# Nanobody mutations at the surface of a Chromobacterium cupin

The nanobody (VHH) covered a patch of β-strands and adjoining loops on a ChrR-like cupin domain-containing protein from Chromobacterium. This surface combined aromatic and aliphatic side chains with prolines and a few charged residues. All structures and outcomes below were computed, so a better or worse binder reflects a prediction and not a measured affinity.

Target sequence: MDNTAPILTSSSDWHWSPTPYPGADFVWLRRNPDGGGSALLKLAKGAKLPLHQHPGTEQVFVTAGKLKVGEHVLNKGDHLFIDAHVPHTVEALQATVYLTLSETDGVELLEPGQTG

Starting nanobody sequence: QVQLVESGGGVVQTGDSLMLSCTVSGHTDNIDAVGWFRQTPRKQREFVAAIKLMTGTTIYGNSVKGRFTVSRDNAKNMVYLRMNSLKPEDTAVYFCAVIAFLPSGTEKEEFYIYWGQGTQVTVSS

Backbone model:
């Protein structure tokens, strides 16, 4: 069995890609073979992700800026755990970068008015 | 920053087979899946098939299931659509497109952010 060395992803090697959502870009840091992984999102001030939920858990950690996730406001250094199937929106109150840790692949968009 | 080029279109007869190719180039690091869509002048663009590049998982539209096969060659950055048992209803411009960020809804065209120019397939009765 090969011993798997650590895999470094340097910030100098990041290639930000657009999302379908205006003002929101991302880069994968790790993509797990069985789904999920870690990514950074970069949101311009006022950028939004629509109401959605995931089939697995998600963790959010703000590295810069100010992020509203559902009714929670996260500043730099704040962490939010979101259980599977919990609906939420995302809005950058300032230009924001945050790390996501996703247990699985997938997102389900929801109609406005569903609680999260 | 991602370019897609379709090839392999043409004029064929009912019952024939044809293989389309999609070459994906540029900054491909964040691509999750490649999808195929088709468009006629009078209808909305229709989802045909998609393949997740990491896992090889495939999804097919109902009108093509059992007749079309999507496949990949990650070393060449190529995705293929093999179309068997072609019908006049399959006549369309075929587009490949990429999802660079994660929805499970690979059949929804609003999640595809880079699109090819399309290749015409015409199936004669």
């Amino acid at each position: 069995m090969d011993n798997t060395a650590p895999i470094l992803t340097s910030s100098s090697d990041w290639h930000w890609s657009p999302t379908p959502y205006p003002g929101a870009d991302f880069v994968w840091l790790r993509r797990n073979p069985d789904g999920g992984g870690s990514a950074l999102l970069k949101l311009a001030k006022g950028a939004k992700l629509p109401l959605h939920q995931h089939p697995g858990t998600e963790q959010v950690f703000v590295t810069a800026g100010k992020l509203k996730v559902g009714e929670h406001v996260l500043n730099k250094g704040d962490h939010l755990f979101i259980d599977a199937h919990v609906p939420h929106t995302v809005e950058a109150l300032q230009a924001t970068v945050y790390l996501t840790l996703s247990e699985t692949d997938g997102v389900e968009l929801l109609e406005p008015g569903q609680t999260g | 920053q991602v370019q897609l080029v379709e090839s392999g279109g043409g004029v064929v007869q009912t019952g024939d087979s044809l293989m389309l190719s999609c070459t994906v180039s540029g900054h491909t690091d964040n691509i999750d899946a490649v999808g195929w869509f088709r468009q006629t002048p009078r209808k909305q663009r229709e989802f045909v098939a998609a393949i997740k590049l990491m896992t090889g998982t495939t999804i097919y539209g109902n009108s093509v299931k059992g007749r079309f096969t999507v496949s990949r060659d990650n070393a060449k950055n190529m995705v293929y659509l093999r179309m068997n048992s072609l019908k006049p209803e399959d006549t369309a411009v075929y587009f490949c497109a990429v999802i660079a960020f994660l929805p499970s809804g690979t059949e929804k065209e609003e999640f595809y952010i880079y699109w090819g120019q399309g290749t015409q397939v015409t199936v004669s009765s």

Residues were numbered sequentially along each chain, without an antibody numbering scheme. In the starting model, CDR1 of the binder met target H15, S17 and R31, and CDR2 also reached R31. CDR3 lay across the target's P18–P20 loop, strand residues F26, W28 and L41, and the D105–L109 loop. Each variant was made from, and compared with, the best design up to that point, termed the reference. All mutations were in the binder.

## V34A/L102N/S104T

The V34A/L102N/S104T change seemed to do nothing for predicted binding. Position 34 in CDR1 had no stable contact with the target as either residue. In CDR3, N102 stayed against target W28 and D105, as leucine had, and added hydrogen bonds to the backbone of target G106 and V107. Binder T104 lost serine's contact with target G106 but bonded to V107 through both side chain and backbone. The extra hydrogen bonds brought no net benefit, and the starting design remained the reference.

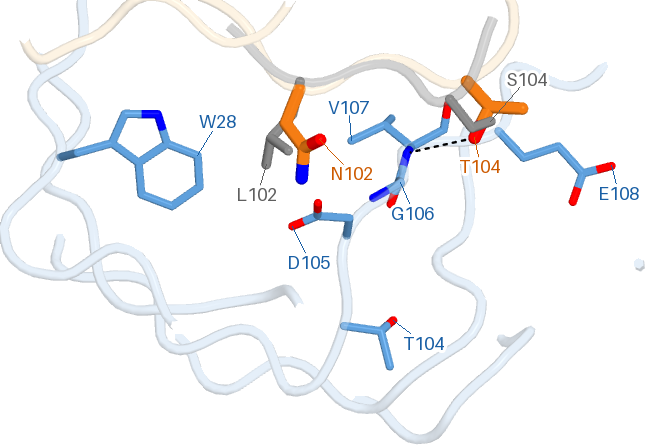
L102N and S104T near target W28 and D105–E108, with old side chains in gray, new ones in orange and target residues in blue. Throughout, dashed lines are the polar contacts of just the one model drawn; the text goes by what most predictions agree on, which may be fewer bonds.

## G105Q/K108R

In terms of predicted binding, G105Q/K108R was an improvement over the reference. Neither original CDR3 residue had engaged the target consistently. Q105 formed a hydrogen bond to the backbone of target L109, while R108 only grazed that residue. Glutamine can reach backbone groups that are inaccessible to glycine, which offered a plausible explanation, although the mutations were not tested separately. Both were carried forward.

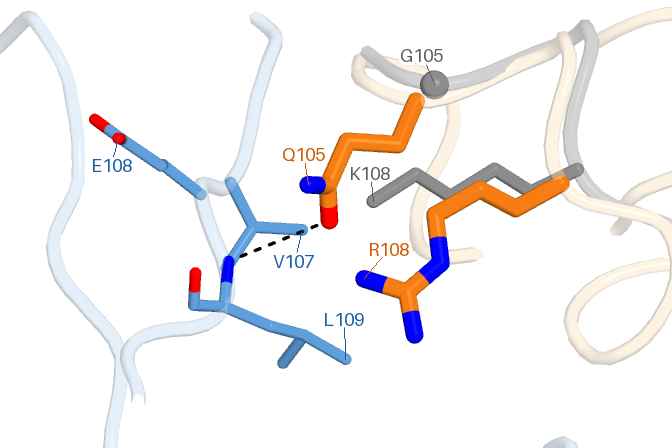
G105Q and K108R beside target V107, E108 and L109.

## F101L/F111R

For F101L/F111R, binding was expected to be far weaker than that of the reference. Binder F101 had rested on target F26 and L41, and binder F111 on target L109. The variant yielded no reliable bound arrangement, so its contacts could not be assigned. Shrinking one hydrophobic anchor while charging another probably undermined the hold of CDR3 on this nonpolar surface. The mutations were discarded.

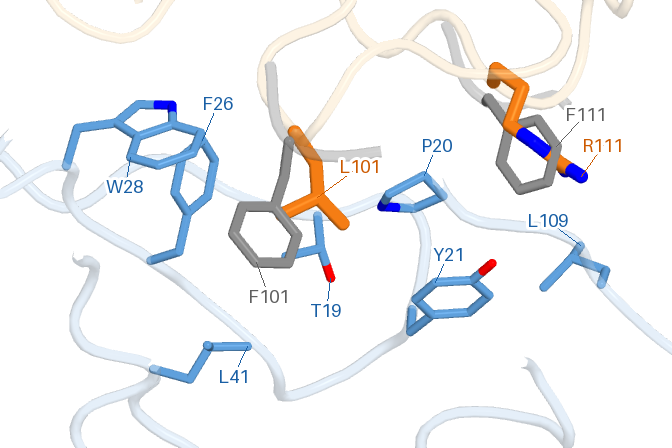
F101L and F111R with target T19–Y21, F26, W28, L41 and L109.

## F101A/P103T

In the models, F101A/P103T presumably made the binder inferior to the reference. A101 touched target P20 but no longer reached F26 or L41. Binder P103 had only brushed target G106, whereas T103 sat against V107. That new contact apparently could not make up for removing an aromatic ring from the hydrophobic strand surface. The reference was unchanged.

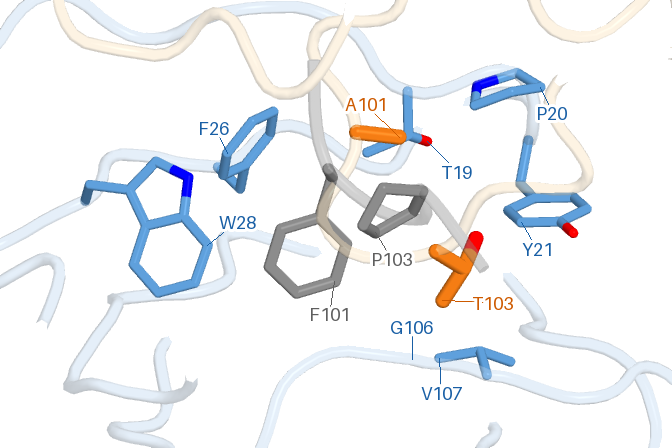
F101A and P103T near target P20, F26, G106 and V107.

## F101W/P103F/F111L

Judged against the reference, F101W/P103F/F111L conferred improved predicted binding. W101 retained the contacts with target F26 and L41 and extended to W28, A39 and V107. F103 replaced a marginal contact with broad coverage of target P20, Y21, V107 and L109, while L111 remained against L109. Binder L102 and S104 also gained backbone-to-backbone hydrogen bonds with target V107.

The larger rings probably filled the nonpolar space between the two target loops and may have settled the intervening binder backbone. No mutation could be credited alone, and all three entered the reference.

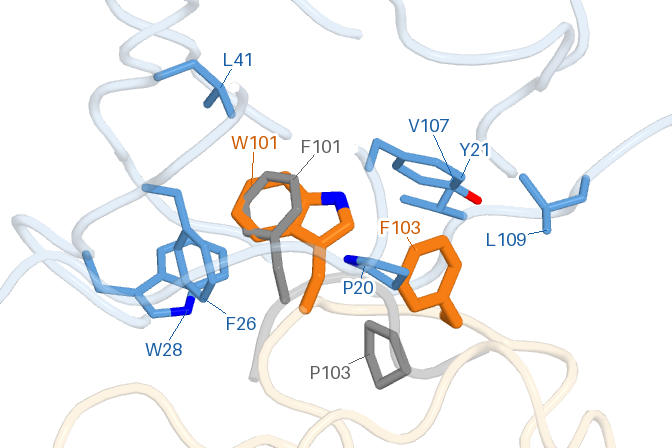
F101W and P103F among target P20, Y21, F26, W28, L41, V107 and L109.

## S104I/E110I

The S104I/E110I variant was predicted to be a far worse binder than the reference. S104 had bonded to the backbone of target V107 through both its hydroxyl and its own backbone, and binder E110 had only skimmed target P20. No dependable complex was obtained for the variant. Isoleucine cannot supply the hydroxyl bond and may have crowded the target loop, but a change in CDR3 shape caused by E110I was also possible. Neither mutation was kept.

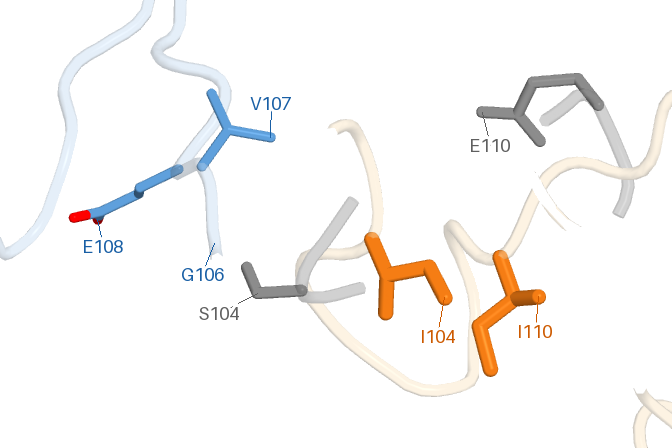
S104I and E110I, shown with target G106, V107 and E108.

## M54F/R108Q

The M54F/R108Q change appeared to leave predicted binding where it was. In CDR2, methionine had leaned on target R31, and phenylalanine extended that contact to N32 and P33. In CDR3, R108 had by now settled against target L109, which Q108 scarcely reached. The gain and loss may have cancelled, or both may have mattered little. The reference was retained.

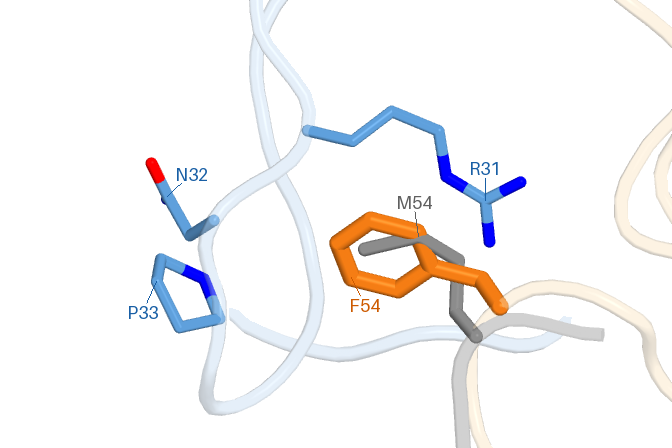
M54F beside target R31, N32 and P33.

## D32N/L111F

In terms of modelled binding, D32N/L111F was a step backward from the reference. In CDR1, D32N reduced a salt bridge with target R31 to a hydrogen bond, while removing a negative charge close to target D105. F111 touched target L109, as leucine had. Elsewhere, binder N30 gained a contact with target V27, but W101 lost target V107, and both F103 and R108 lost target L109.

These losses suggested that the restored phenylalanine fitted poorly in the now bulkier CDR3, though the missing salt bridge could also have contributed. The variant was set aside.

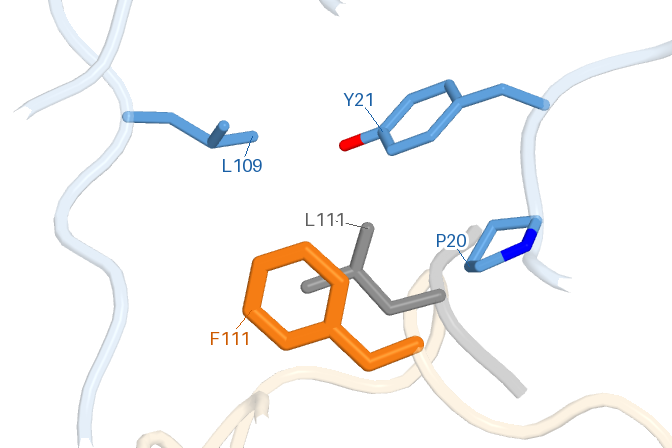
L111F near target P20, Y21 and L109.

## M54D/S104F

For M54D/S104F, binding was expected to be weaker than that of the reference. D54 formed a salt bridge with target R31 but also came close to the like-charged target D105. F104 kept the backbone pairing with target V107 and touched target P55, G106 and E108, at the cost of serine's hydroxyl bond. Either charge repulsion or bulk at position 104 might have outweighed the added contacts. The mutations were not adopted.

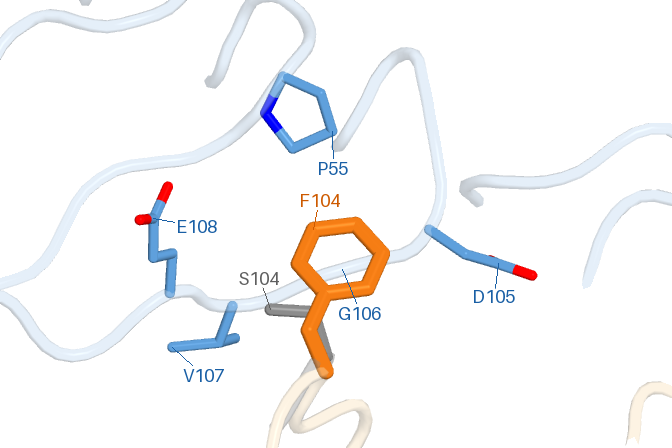
S104F alongside target P55 and D105–E108.

## D29S/L111D/Y114Q

By prediction, D29S/L111D/Y114Q made the binder inferior to the reference. In CDR1, position 29 exchanged a hydrogen bond to target H15 for a backbone-mediated one to R31. D111 lay against target P20 instead of L109, and Q114 lost the contact that tyrosine had made with target P18.

Binder K52 gained a salt bridge to target D105, and N30 a backbone bond to target W28. However, D32 lost its salt bridge, and W101 lost target W28 and A39. Replacing hydrophobic CDR3 residues with polar ones may have shifted the whole interface. The reference stood.

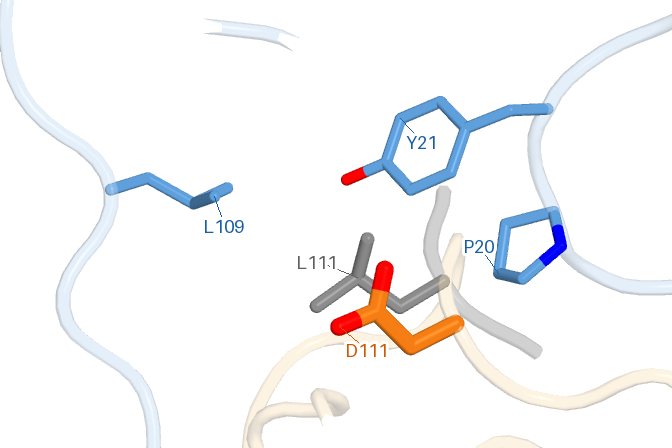
L111D with target P20, Y21 and L109.

## I31L/D32N

Judged against the reference, I31L/D32N conferred no clear change in predicted binding. Position 31 kept its backbone hydrogen bond to target R31, which needs no particular side chain. Binder N32 lost the salt bridge and made only slight contact with R31, but also removed the charge near target D105. Binder L102 gained a contact with target V107, and I113 with target T19.

The salt bridge thus seemed dispensable here. This pointed toward L111F as the liability in D32N/L111F, unless I31L had compensated. The reference was not replaced.

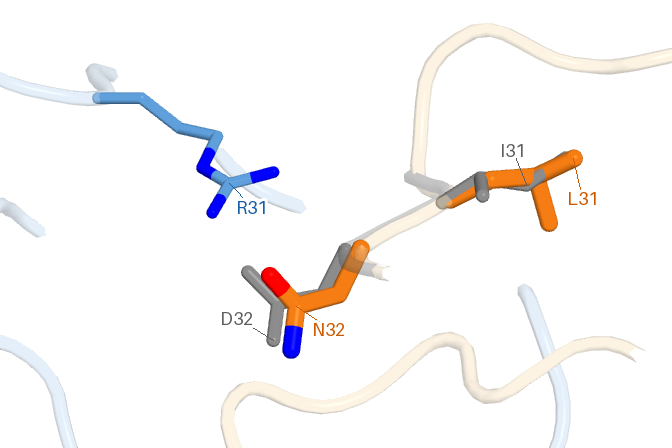
I31L and D32N next to target R31.

## M54Q/L102N

The M54Q/L102N variant was predicted to be a better binder than the reference. Q54 traded methionine's contact with target R31 for a hydrogen bond to the backbone of target N32. N102 kept the contact with target W28 and the backbone pairing with V107, but no longer lay against target D105. Binder H27 also gained a hydrogen bond to target H15.

Polar amides plausibly suited these sites near charged target residues. L102N had earlier been part of a neutral variant, but with different partners and a different CDR3, so its share remained uncertain. Both mutations were carried forward.

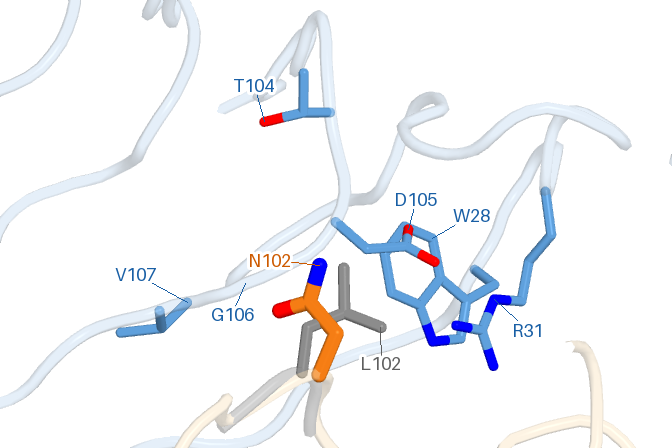
L102N near target W28 and D105–V107.

## L111R/I113V/Y114R

The L111R/I113V/Y114R change seemed to hurt predicted binding severely. L111 had spanned target P20 and L109, whereas R111 touched only L109. V113 kept target P20 but lost P18, and R114 had no persistent contact in place of tyrosine's with P18. Binder H27 lost its hydrogen bond to target H15, and R108 its contact with target L109.

Proline rings offer nonpolar surface and no complementary charge, so the arginines were the likelier cause, consistent with the earlier polar substitutions at 111 and 114. The variant was discarded.

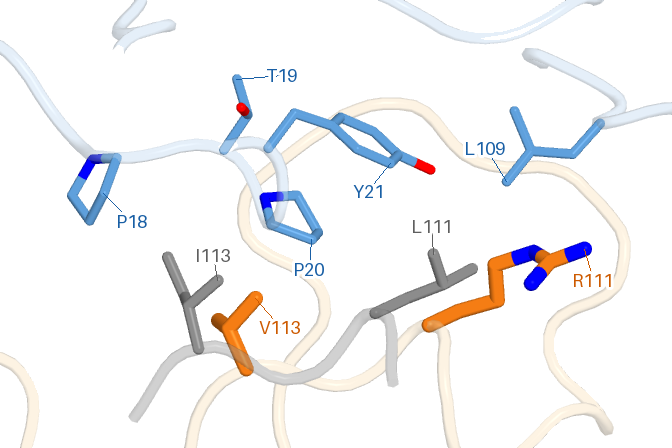
L111R and I113V by target P18–Y21 and L109.

## N102T/F103Y/S104A

In terms of predicted binding, N102T/F103Y/S104A was neither a gain nor a loss. T102 kept target W28 and the pairing with V107, adding a contact with target D105 and a backbone bond to G106. Y103 still covered target P20, V107 and L109, but not Y21. A104 lay against target G106 and preserved the backbone bond to V107.

The serine hydroxyl therefore appeared unnecessary in this setting, which made size a better explanation than hydroxyl loss for any harm from isoleucine or phenylalanine at 104. The reference was kept.

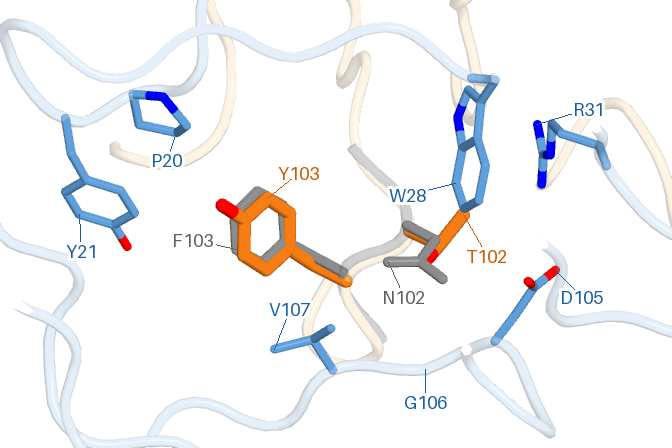
N102T and F103Y with target P20, Y21, W28 and D105–V107.

## Q54R/I113V

For Q54R/I113V, binding was expected to be stronger than that of the reference. R54 preserved the hydrogen bond to the backbone of target N32 and lay along target R31, despite their like charges. V113 touched target T19 in addition to P18 and P20, while binder L111 lost its contact with P20.

Arginine may have combined the hydrogen bonding of glutamine with the packing of methionine, although the contacts did not explain why the repulsion was tolerated. The result also argued against I113V as the main cause of the earlier severe drop. Both mutations were adopted.

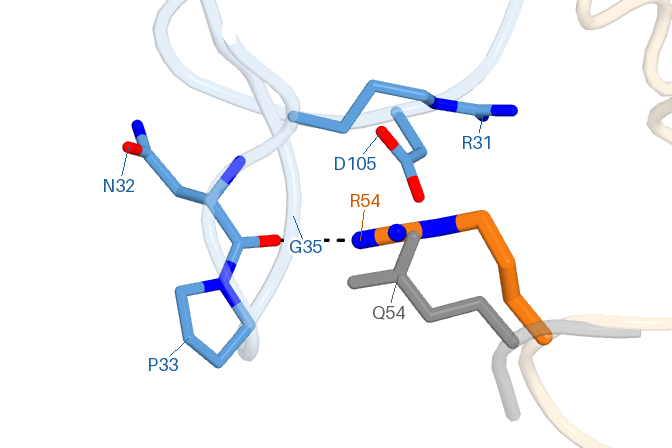
Q54R near target R31, N32, P33 and D105.

## The resulting design

The Q54R/I113V variant was the best design overall. Relative to the start, it carried M54R, F101W, L102N, P103F, G105Q, K108R, F111L and I113V. Its interface was modelled with confidence, and its predicted binding was far better than that of the starting nanobody.

Final nanobody sequence: QVQLVESGGGVVQTGDSLMLSCTVSGHTDNIDAVGWFRQTPRKQREFVAAIKLRTGTTIYGNSVKGRFTVSRDNAKNMVYLRMNSLKPEDTAVYFCAVIAWNFSQTEREELYVYWGQGTQVTVSS

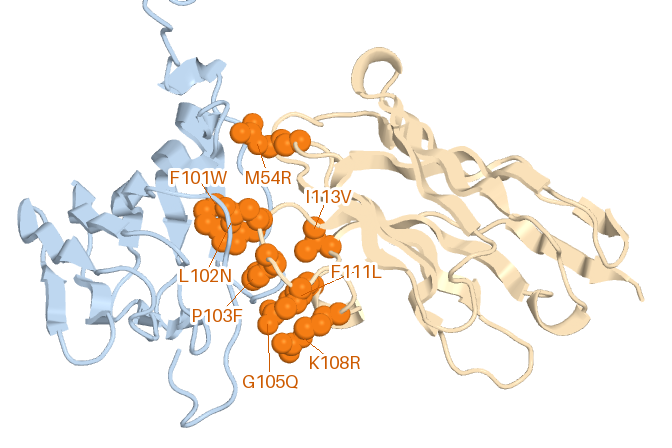
The whole final complex, with the target in pale blue, the binder in pale orange and side chains that differ from the start as orange spheres.

## What the predictions favored against this target

The predictions favored a CDR3 with large aromatic residues at binder positions 101 and 103. Tryptophan at 101 covered target F26, W28, A39 and V107, while phenylalanine or tyrosine at 103 spanned P20, V107 and L109. Binder positions 102 and 104 paired with the backbone of target V107, with asparagine or threonine accepted at 102 and a small residue at 104. Glutamine at 105 and arginine at 108 engaged target L109. Leucine at 111, valine or isoleucine at 113 and tyrosine at 114 supplied nonpolar cover for target L109 and P18–P20.

Outside CDR3, the favored designs kept binder H27 and N30 against target H15 and S17, and placed a long hydrogen-bond donor at 54 to reach the backbone of target N32. Salt bridges to target R31 brought no evident advantage.

The features to avoid were smaller side chains at 101, bulky hydrophobic ones at 104, charge at 111, loss of tyrosine at 114, and possibly aspartate at 54 or phenylalanine at 111 alongside the enlarged aromatic pair. Because every variant combined mutations, these preferences remained inferences from the predictions.